A Minibinder Against a General Stress Protein from Nitriliruptoria, Mutant by Mutant

The target is a general stress protein from Nitriliruptoria, and the sequence used may be only one domain of it.

Target sequence: MSDDARTLDEVLEGERIAMLVTPDQRARPMAILDHEGVRLWFLTNRGAEWVDELATPTPMTVAISDPQDATFVSLTGTARTSSDRALIGRLWSPSLEAWFDGPDDPDVVALEVEVIEGEYWDGPGTGVGRTLRGLAGALTGEGRRTMGEQGDVTT

Starting design, an 86-residue minibinder: SEEERFKRFFISMLKHPSLTEEQKAKIFLAYLAFLQKGSPIPPPADFDYDPEDLKLDSPASAETLAKLMGISEEKAEELLEKAKSQ

Computed backbone of the complex, before any changes:
Amino acid sequence: MSDDARTLDEVLEGERIAMLVTPDQRARPMAILDHEGVRLWFLTNRGAEWVDELATPTPMTVAISDPQDATFVSLTGTARTSSDRALIGRLWSPSLEAWFDGPDDPDVVALEVEVIEGEYWDGPGTGVGRTLRGLAGALTGEGRRTMGEQGDVTT
Amino acid sequence: SEEERFKRFFISMLKHPSLTEEQKAKIFLAYLAFLQKGSPIPPPADFDYDPEDLKLDSPASAETLAKLMGISEEKAEELLEKAKSQ
């Protein structure tokens, strides 16, 4: 066990923008509004076409970059939406009033990503990524690489 | 500015170690859509775009992608054509 391996919460300290990549390989940027354990949360518009395609659960890749410190994170997991108004209220930021009529706007939906596996790169260079500690897929990191040889990753 | 931070974020994604060339080409198209349409910073409800609606100068776009990814312009053109058709 590597004592220097970081958890998801540790690599996500601070405010992060992520690229959400759906199985069709299309990508969109979204701010990470909260994270805890293996979960990330976003708010988005339920009327967007790509959100409508998020049948529960949908495979999701989450790519994170901080160009200031050359940190990269790659996460795989599953996504689902929630119209839970208490959750949306907790995630709400006043900056979202540019797009929505408030946390009770019926178009606002929460997007939750449950992370199964992840890697990160700390610092300059292109070294081999380190596996995030404390995820369900950490024991199967070798399995993901094997599945990658077959071009199929399902974690 | 938030716009400049967002541009740097997009460009840095083209160097992301775990993304495939296909994914990076899709991200580059999203970046071009951002530049053309002035999408709001997340959560953009309508950031998703139809690649056929983008006004691409294909040679200039391929040259830019090639420079950013460190690949040939011919390869960048192939990636962009595949990304647009998907």

Every structure and every binding outcome described here came from a structure prediction model; nothing was measured in an assay.

The first mutant was made directly from the starting design, which served as the first current lead. It carried S to G at position 18, in the binder's loop between its first and second helices. The serine had hydrogen-bonded to target S74 and rested against target W121. For this mutant, target binding was predicted to be enhanced, and it became the current lead. The new glycine, having no side chain, made only faint contact with S74 and W121. Meanwhile the binder's H16 came to rest against W121, and its P51 against target R26. Giving up a hydrogen bond would not be expected to help, so the contacts at position 18 do not explain the gain. One possibility is that the smaller residue left room for H16 to reach the tryptophan.

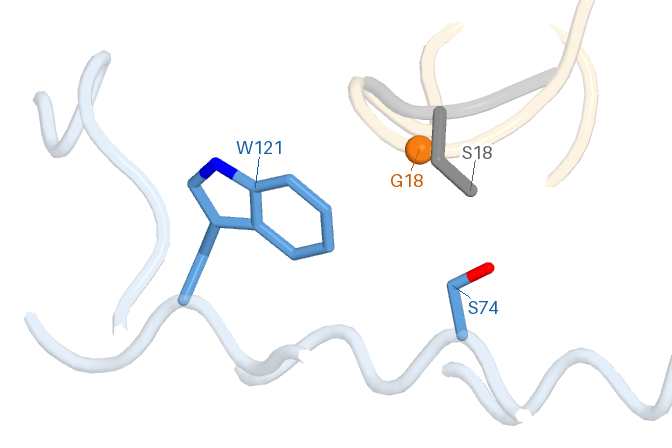
S to G at position 18, with the old side chain in gray, the new residue in orange and target residues S74 and W121 in blue. In every panel, a dashed line is a polar contact in that particular model; the text goes by what most predictions agree on, which may be fewer bonds.

The next mutant combined three changes: H to N at position 16, P to N at position 44 and D to N at position 46. H16, in the same loop as G18, had hydrogen-bonded to the backbone of target I64 and V73 while lying against F72, S74 and W121. In the long loop after the second helix, P44 had touched target W99, and D46 had made only marginal contact with T44 and N45. The flag on this trio was a possible affinity gain, as predicted, and the mutant became the current lead. N16 kept both backbone hydrogen bonds and added one to S65, though it gave up S74 and W121. N44 hydrogen-bonded to W99 as well as touching it, and N46 hydrogen-bonded to N45. Asparagine can form hydrogen bonds without carrying a charge, which may have suited all three places, but because the changes arrived together the gain could not be assigned to any one of them.

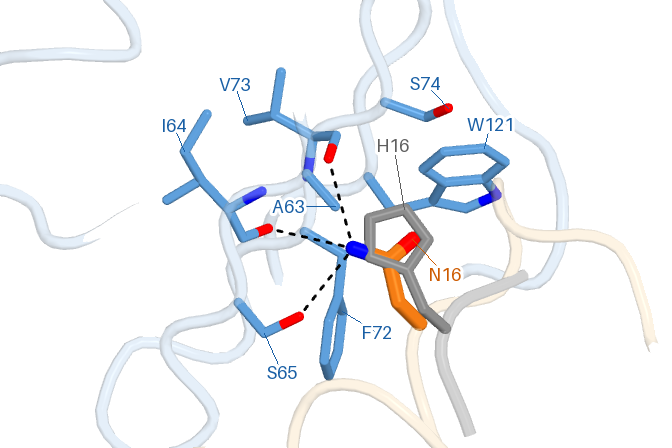
H to N at position 16, with target residues A63, I64, S65, F72, V73, S74 and W121.

Next came M to D at position 13, on the first helix. The methionine had sat among target residues M19, A63, I64 and S65. Modeling suggested that, upon this change, the binder lost affinity for the target, so the current lead stayed in place. D13 hydrogen-bonded to S65 but no longer touched the other three residues, and the neighboring N16 lost its hydrogen bond to the backbone of I64. A likely reason is reach: aspartate's side chain is shorter than methionine's and could not cover the same patch.

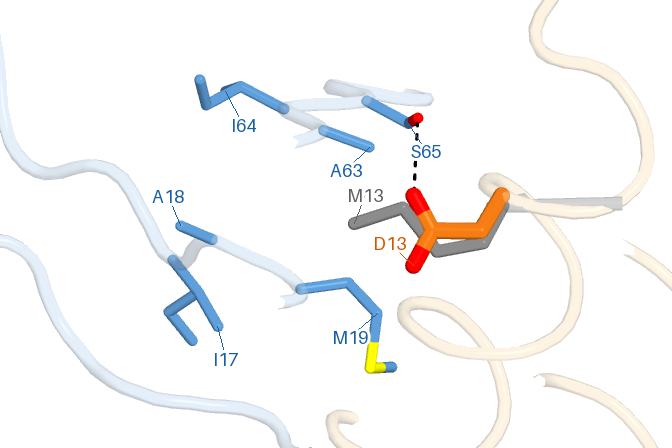
M to D at position 13, with target residues I17, A18, M19, A63, I64 and S65.

Another triple mutant followed, with F to N at position 10, Q to E at position 23 and A to L at position 45. F10, on the first helix, had lain against target M19 and P29. Q23, on the second helix, had hydrogen-bonded to T61. A45, in the long loop, had touched T44 and F100. The mutant's target binding was predicted to be strongly diminished, and the current lead was kept. The model could not settle on a dependable placement for this binder, so there were no new contacts to interpret. Swapping an aromatic ring for a small polar group at position 10 could plausibly have hurt, but the trial cannot separate that from the other two changes.

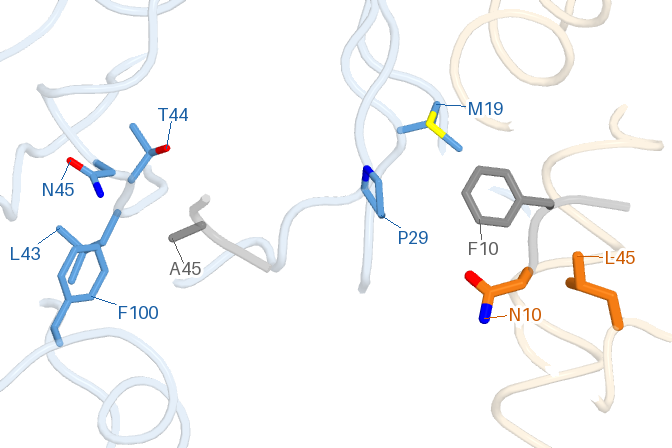
F to N at position 10 and A to L at position 45, laid onto the earlier design's pose, with target residues M19, P29, L43, T44, N45 and F100.

The fifth mutant carried P to L at position 43, at the near end of the long loop. The proline had rested against target I17 and M30. The flag on this change was a possible affinity gain, again only predicted, and the mutant became the current lead. L43 stayed on I17 and exchanged M30 for P29. On the second helix, Q23 moved against target V21, and K26 began to hydrogen-bond to the backbone of T22 and P23, leaving Q25. Leucine is nonpolar and more flexible than proline, which may have helped it settle on this greasy patch. Why the second helix also improved its contacts is not clear.

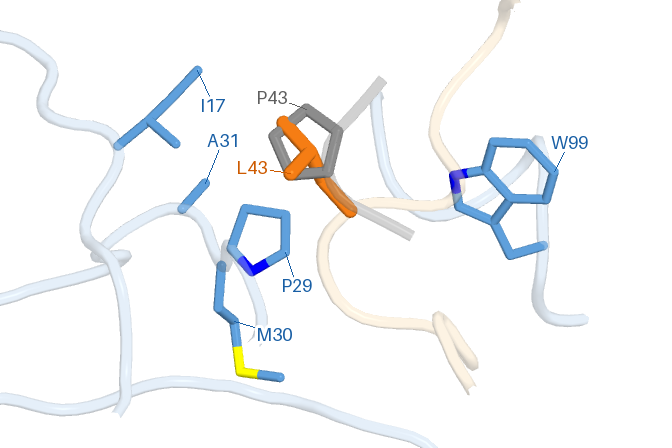
P to L at position 43, with target residues I17, P29, M30, A31 and W99.

From that lead, a mutant was built with M to L at position 13, K to I at position 26 and K to P at position 55. M13 still sat among M19, A63, I64 and S65, K26 hydrogen-bonded to the backbone of T22 and P23, and K55 had no steady contact with the target. Modeling suggested that, upon these changes, the binder lost much of its affinity for the target, and the current lead remained. L13 lost touch with I64, I26 lay against Q25 and R26 without the hydrogen bonds, and P55 still made no steady contact. F9 also lost P29, and Q23 lost both V21 and T61. Isoleucine has no polar group with which to replace lysine's hydrogen bonds, but the share of blame owed to each change was left open.

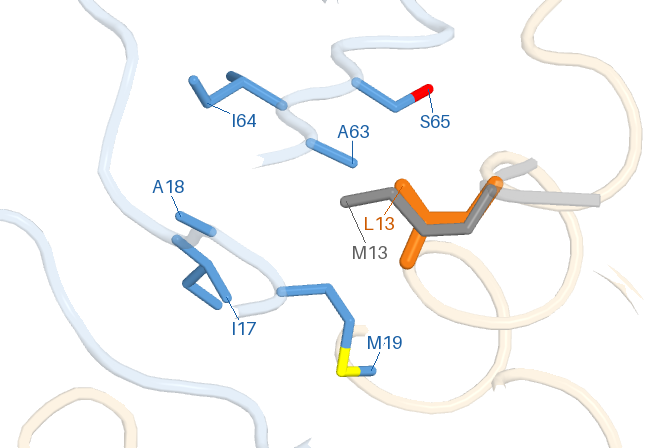
M to L at position 13, with target residues I17, A18, M19, A63, I64 and S65.

The following mutant had F to M at position 9, on the first helix. The phenylalanine had covered target I17, A18, M19 and P29. Target binding was predicted to be diminished, and the current lead stayed. M9 kept only the contact with M19. Both side chains are nonpolar, so the likely difference is the broad aromatic ring, which could touch several residues at once.

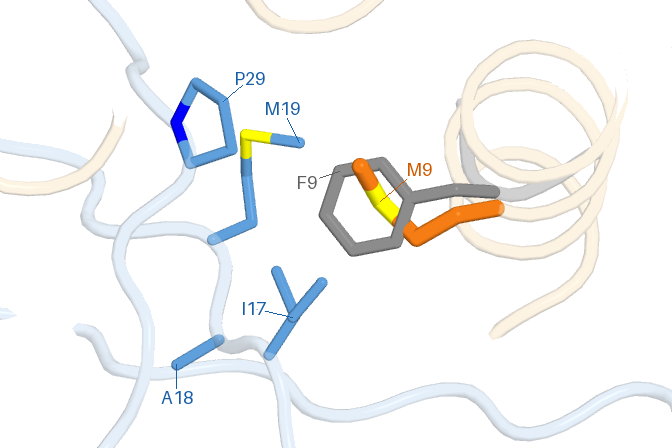
F to M at position 9, with target residues I17, A18, M19 and P29.

K to I at position 26 was then tried alone, isolating one change from the earlier triple. As before, the lysine on the second helix hydrogen-bonded to the backbone of target T22 and P23. The flag on this mutant was a possible large loss of affinity, by prediction, and the current lead was retained. The model gave no trustworthy placement, so the new contacts could not be read. The likely reason is the one suggested before: isoleucine cannot make the hydrogen bonds that lysine made.

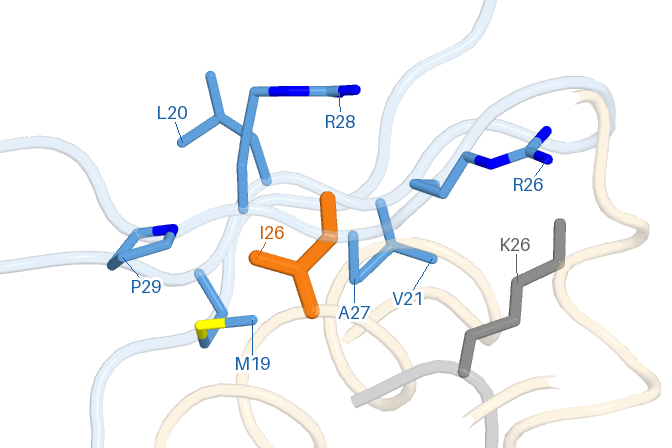
K to I at position 26, laid onto the earlier design's pose, with target residues M19, L20, V21, R26, A27, R28 and P29.

The next mutant carried P to I at position 17, in the first loop, where the proline had lain against target F72 and W121. Modeling suggested that, upon this change, the binder lost much of its affinity for the target; the lead did not change. Once more, no reliable pose emerged. Isoleucine is nonpolar too, so greasiness alone does not account for the loss. Proline's ring restricts the backbone, and losing that stiffness may have disturbed the loop.

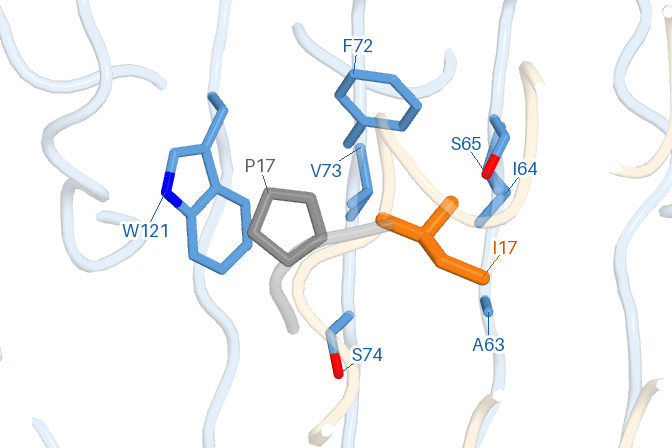
P to I at position 17, laid onto the earlier design's pose, with target residues A63, I64, S65, F72, V73, S74 and W121.

A mutant with Y to F at position 49 came next. This tyrosine, in the long loop, had rested against target R26 and hydrogen-bonded to the backbone of A27. Its target binding was predicted to be strongly diminished, and the current lead was kept. F49 retained only a hydrogen bond from its own backbone to R26. On the second helix, Q23 traded T61 for Q25, while K26 lost its hydrogen bonds to T22 and P23 and lay against Q25. Phenylalanine is tyrosine without the hydroxyl, so the missing hydroxyl is the probable root of the loss.

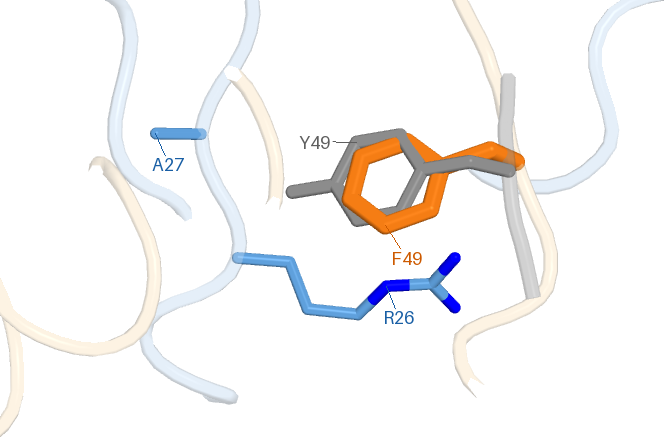
Y to F at position 49, with target residues R26 and A27.

M to L at position 13 was then tested by itself, again replacing a methionine that touched M19, A63, I64 and S65. The flag was a possible large loss of affinity, as modelled, and the lead stayed where it was. L13 held on to M19, A63 and S65 but not I64. F9 lost P29, and K26 lost both of its backbone hydrogen bonds. Leucine is as greasy as this site could ask, so polarity is not the problem; like aspartate, it is shorter than methionine. Even so, one lost contact at position 13 seems small beside so large a predicted drop.

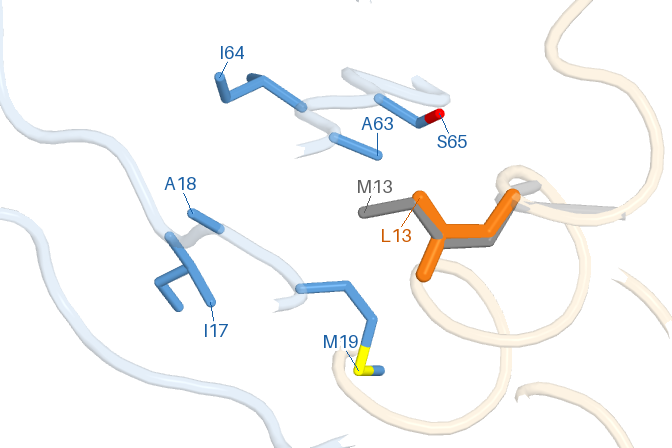
M to L at position 13 as a single change, with target residues I17, A18, M19, A63, I64 and S65.

The twelfth mutant had N to P at position 44, restoring the starting design's residue. In the current lead, N44 lay against target M30, A31 and L96 and hydrogen-bonded to the backbone of A31 and L43. Modeling suggested that, upon this change, the binder lost much of its affinity for the target, and the lead was unchanged. P44 only grazed M30 and A31. K26 again lost its hydrogen bonds to T22 and P23, although D48 formed a salt bridge with R28. Proline's side chain cannot hydrogen-bond, which probably explains part of the loss.

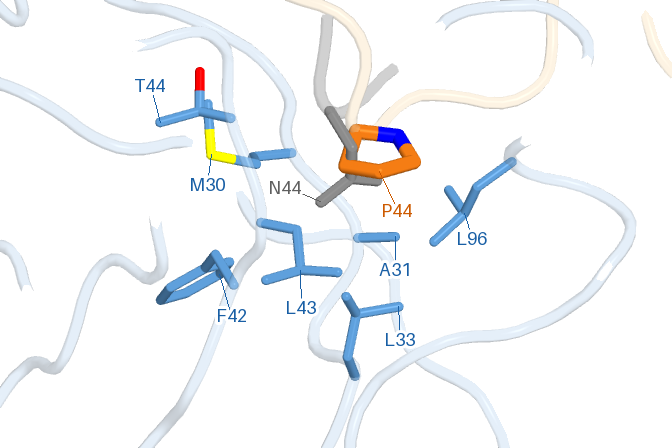
N to P at position 44, with target residues M30, A31, L33, F42, L43, T44 and L96.

Position 44 was also changed from N to W, replacing the same asparagine and its contacts. This mutant's target binding was predicted to be diminished, though not as severely as with proline, and the current lead held. W44 lay against A31, L96 and W99 but made neither backbone hydrogen bond. Nearby, A45 lost its own backbone hydrogen bond to T44, and Y49 lost its bond to the backbone of A27. More aromatic surface apparently did not make up for the lost hydrogen bonds.

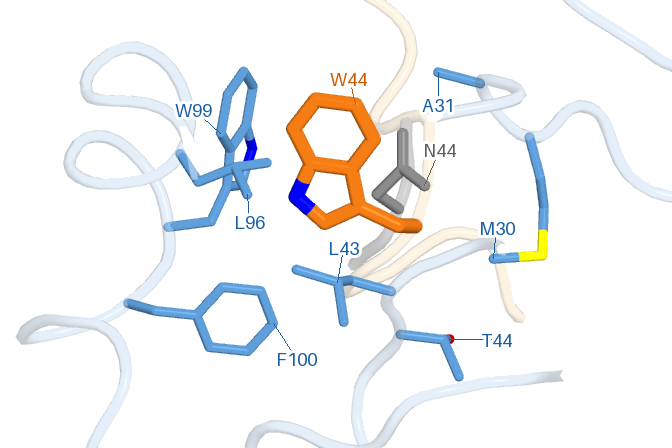
N to W at position 44, with target residues M30, A31, L43, T44, L96, W99 and F100.

L to V at position 19 followed, at the end of the first loop, where the leucine had rested against target A63. The flag on this change was a possible large loss of affinity, by prediction, and the lead was kept. V19 hardly met A63, K26 lost its hydrogen bonds to T22 and P23, and I27 lost V21. Valine is slightly smaller than leucine, which may be why it fell short of A63.

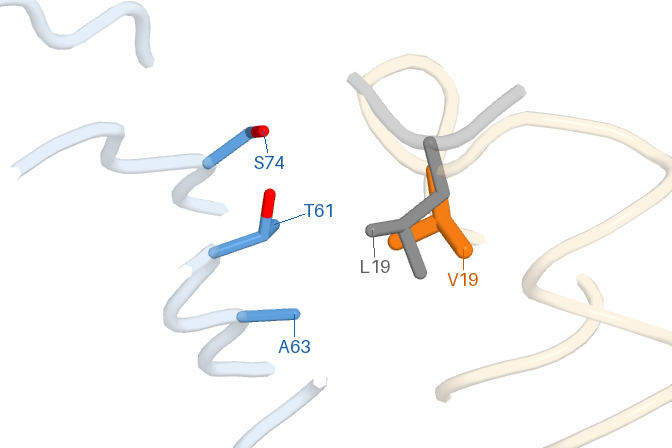
L to V at position 19, with target residues T61, A63 and S74.

The last mutant carried N to R at position 46, in the long loop, where the asparagine had touched target A48. Modeling suggested that, upon this change, the binder lost affinity for the target, so the lead stood. R46 lay against N45 instead, K26 lost its hydrogen bond to T22, and A45 lost its backbone hydrogen bond to T44. Arginine is larger and charged, but these modest shifts do not clearly explain the result.

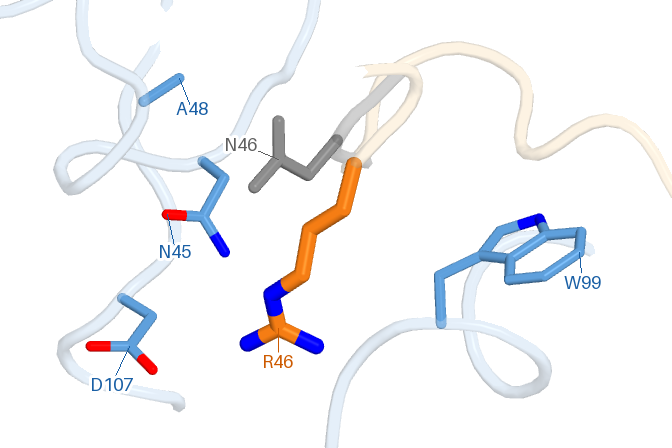
N to R at position 46, with target residues N45, A48, W99 and D107.

The overall best was therefore the mutant that became the lead with L43. It differed from the starting design by N16, G18, L43, N44 and N46, and was predicted to bind far better.

Final design: SEEERFKRFFISMLKNPGLTEEQKAKIFLAYLAFLQKGSPIPLNANFDYDPEDLKLDSPASAETLAKLMGISEEKAEELLEKAKSQ

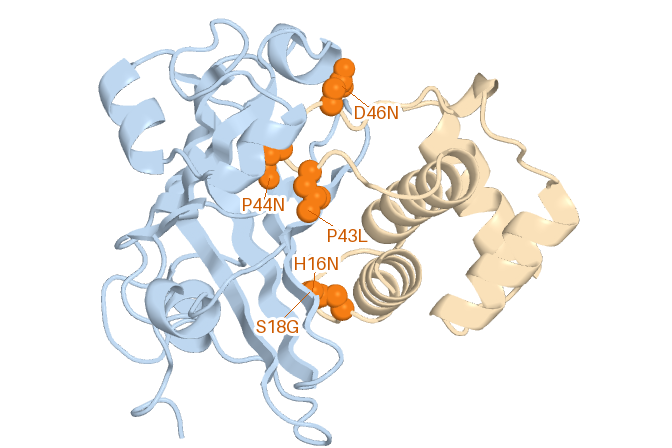
The whole final complex, with the target in pale blue, the binder in pale orange and the side chains that differ from the start as orange spheres.

Taken together, the predictions favor a binder whose first helix sets nonpolar side chains against this target's I17, M19 and A63. Position 9 favored a broad aromatic ring, and position 13 favored methionine over both a shorter charged residue and a shorter greasy one. In the loop that follows, the predictions favored proline at 17, against F72 and W121, leucine at 19, against A63, and glycine at 18, though the reason for the glycine remains uncertain. Asparagine at 16 hydrogen-bonds well in the model, but it was tested only alongside other changes.

On the second helix, position 26 favored a lysine that can hydrogen-bond to the backbone of T22 and P23. Those bonds were also weakened or lost in several poorer mutants changed elsewhere, so they are worth checking whatever is altered. In the long loop, leucine was favored over proline at 43, against I17 and P29. Asparagine was favored at 44, where both proline and tryptophan gave up its backbone hydrogen bonds, and tyrosine at 49, where the hydroxyl appears to matter. At 46, asparagine was favored over arginine, while its advantage over aspartate was never isolated. The predictions advise against trimming the nonpolar contacts, even by a little, and against replacing a side chain that hydrogen-bonds to the target's backbone with one that cannot.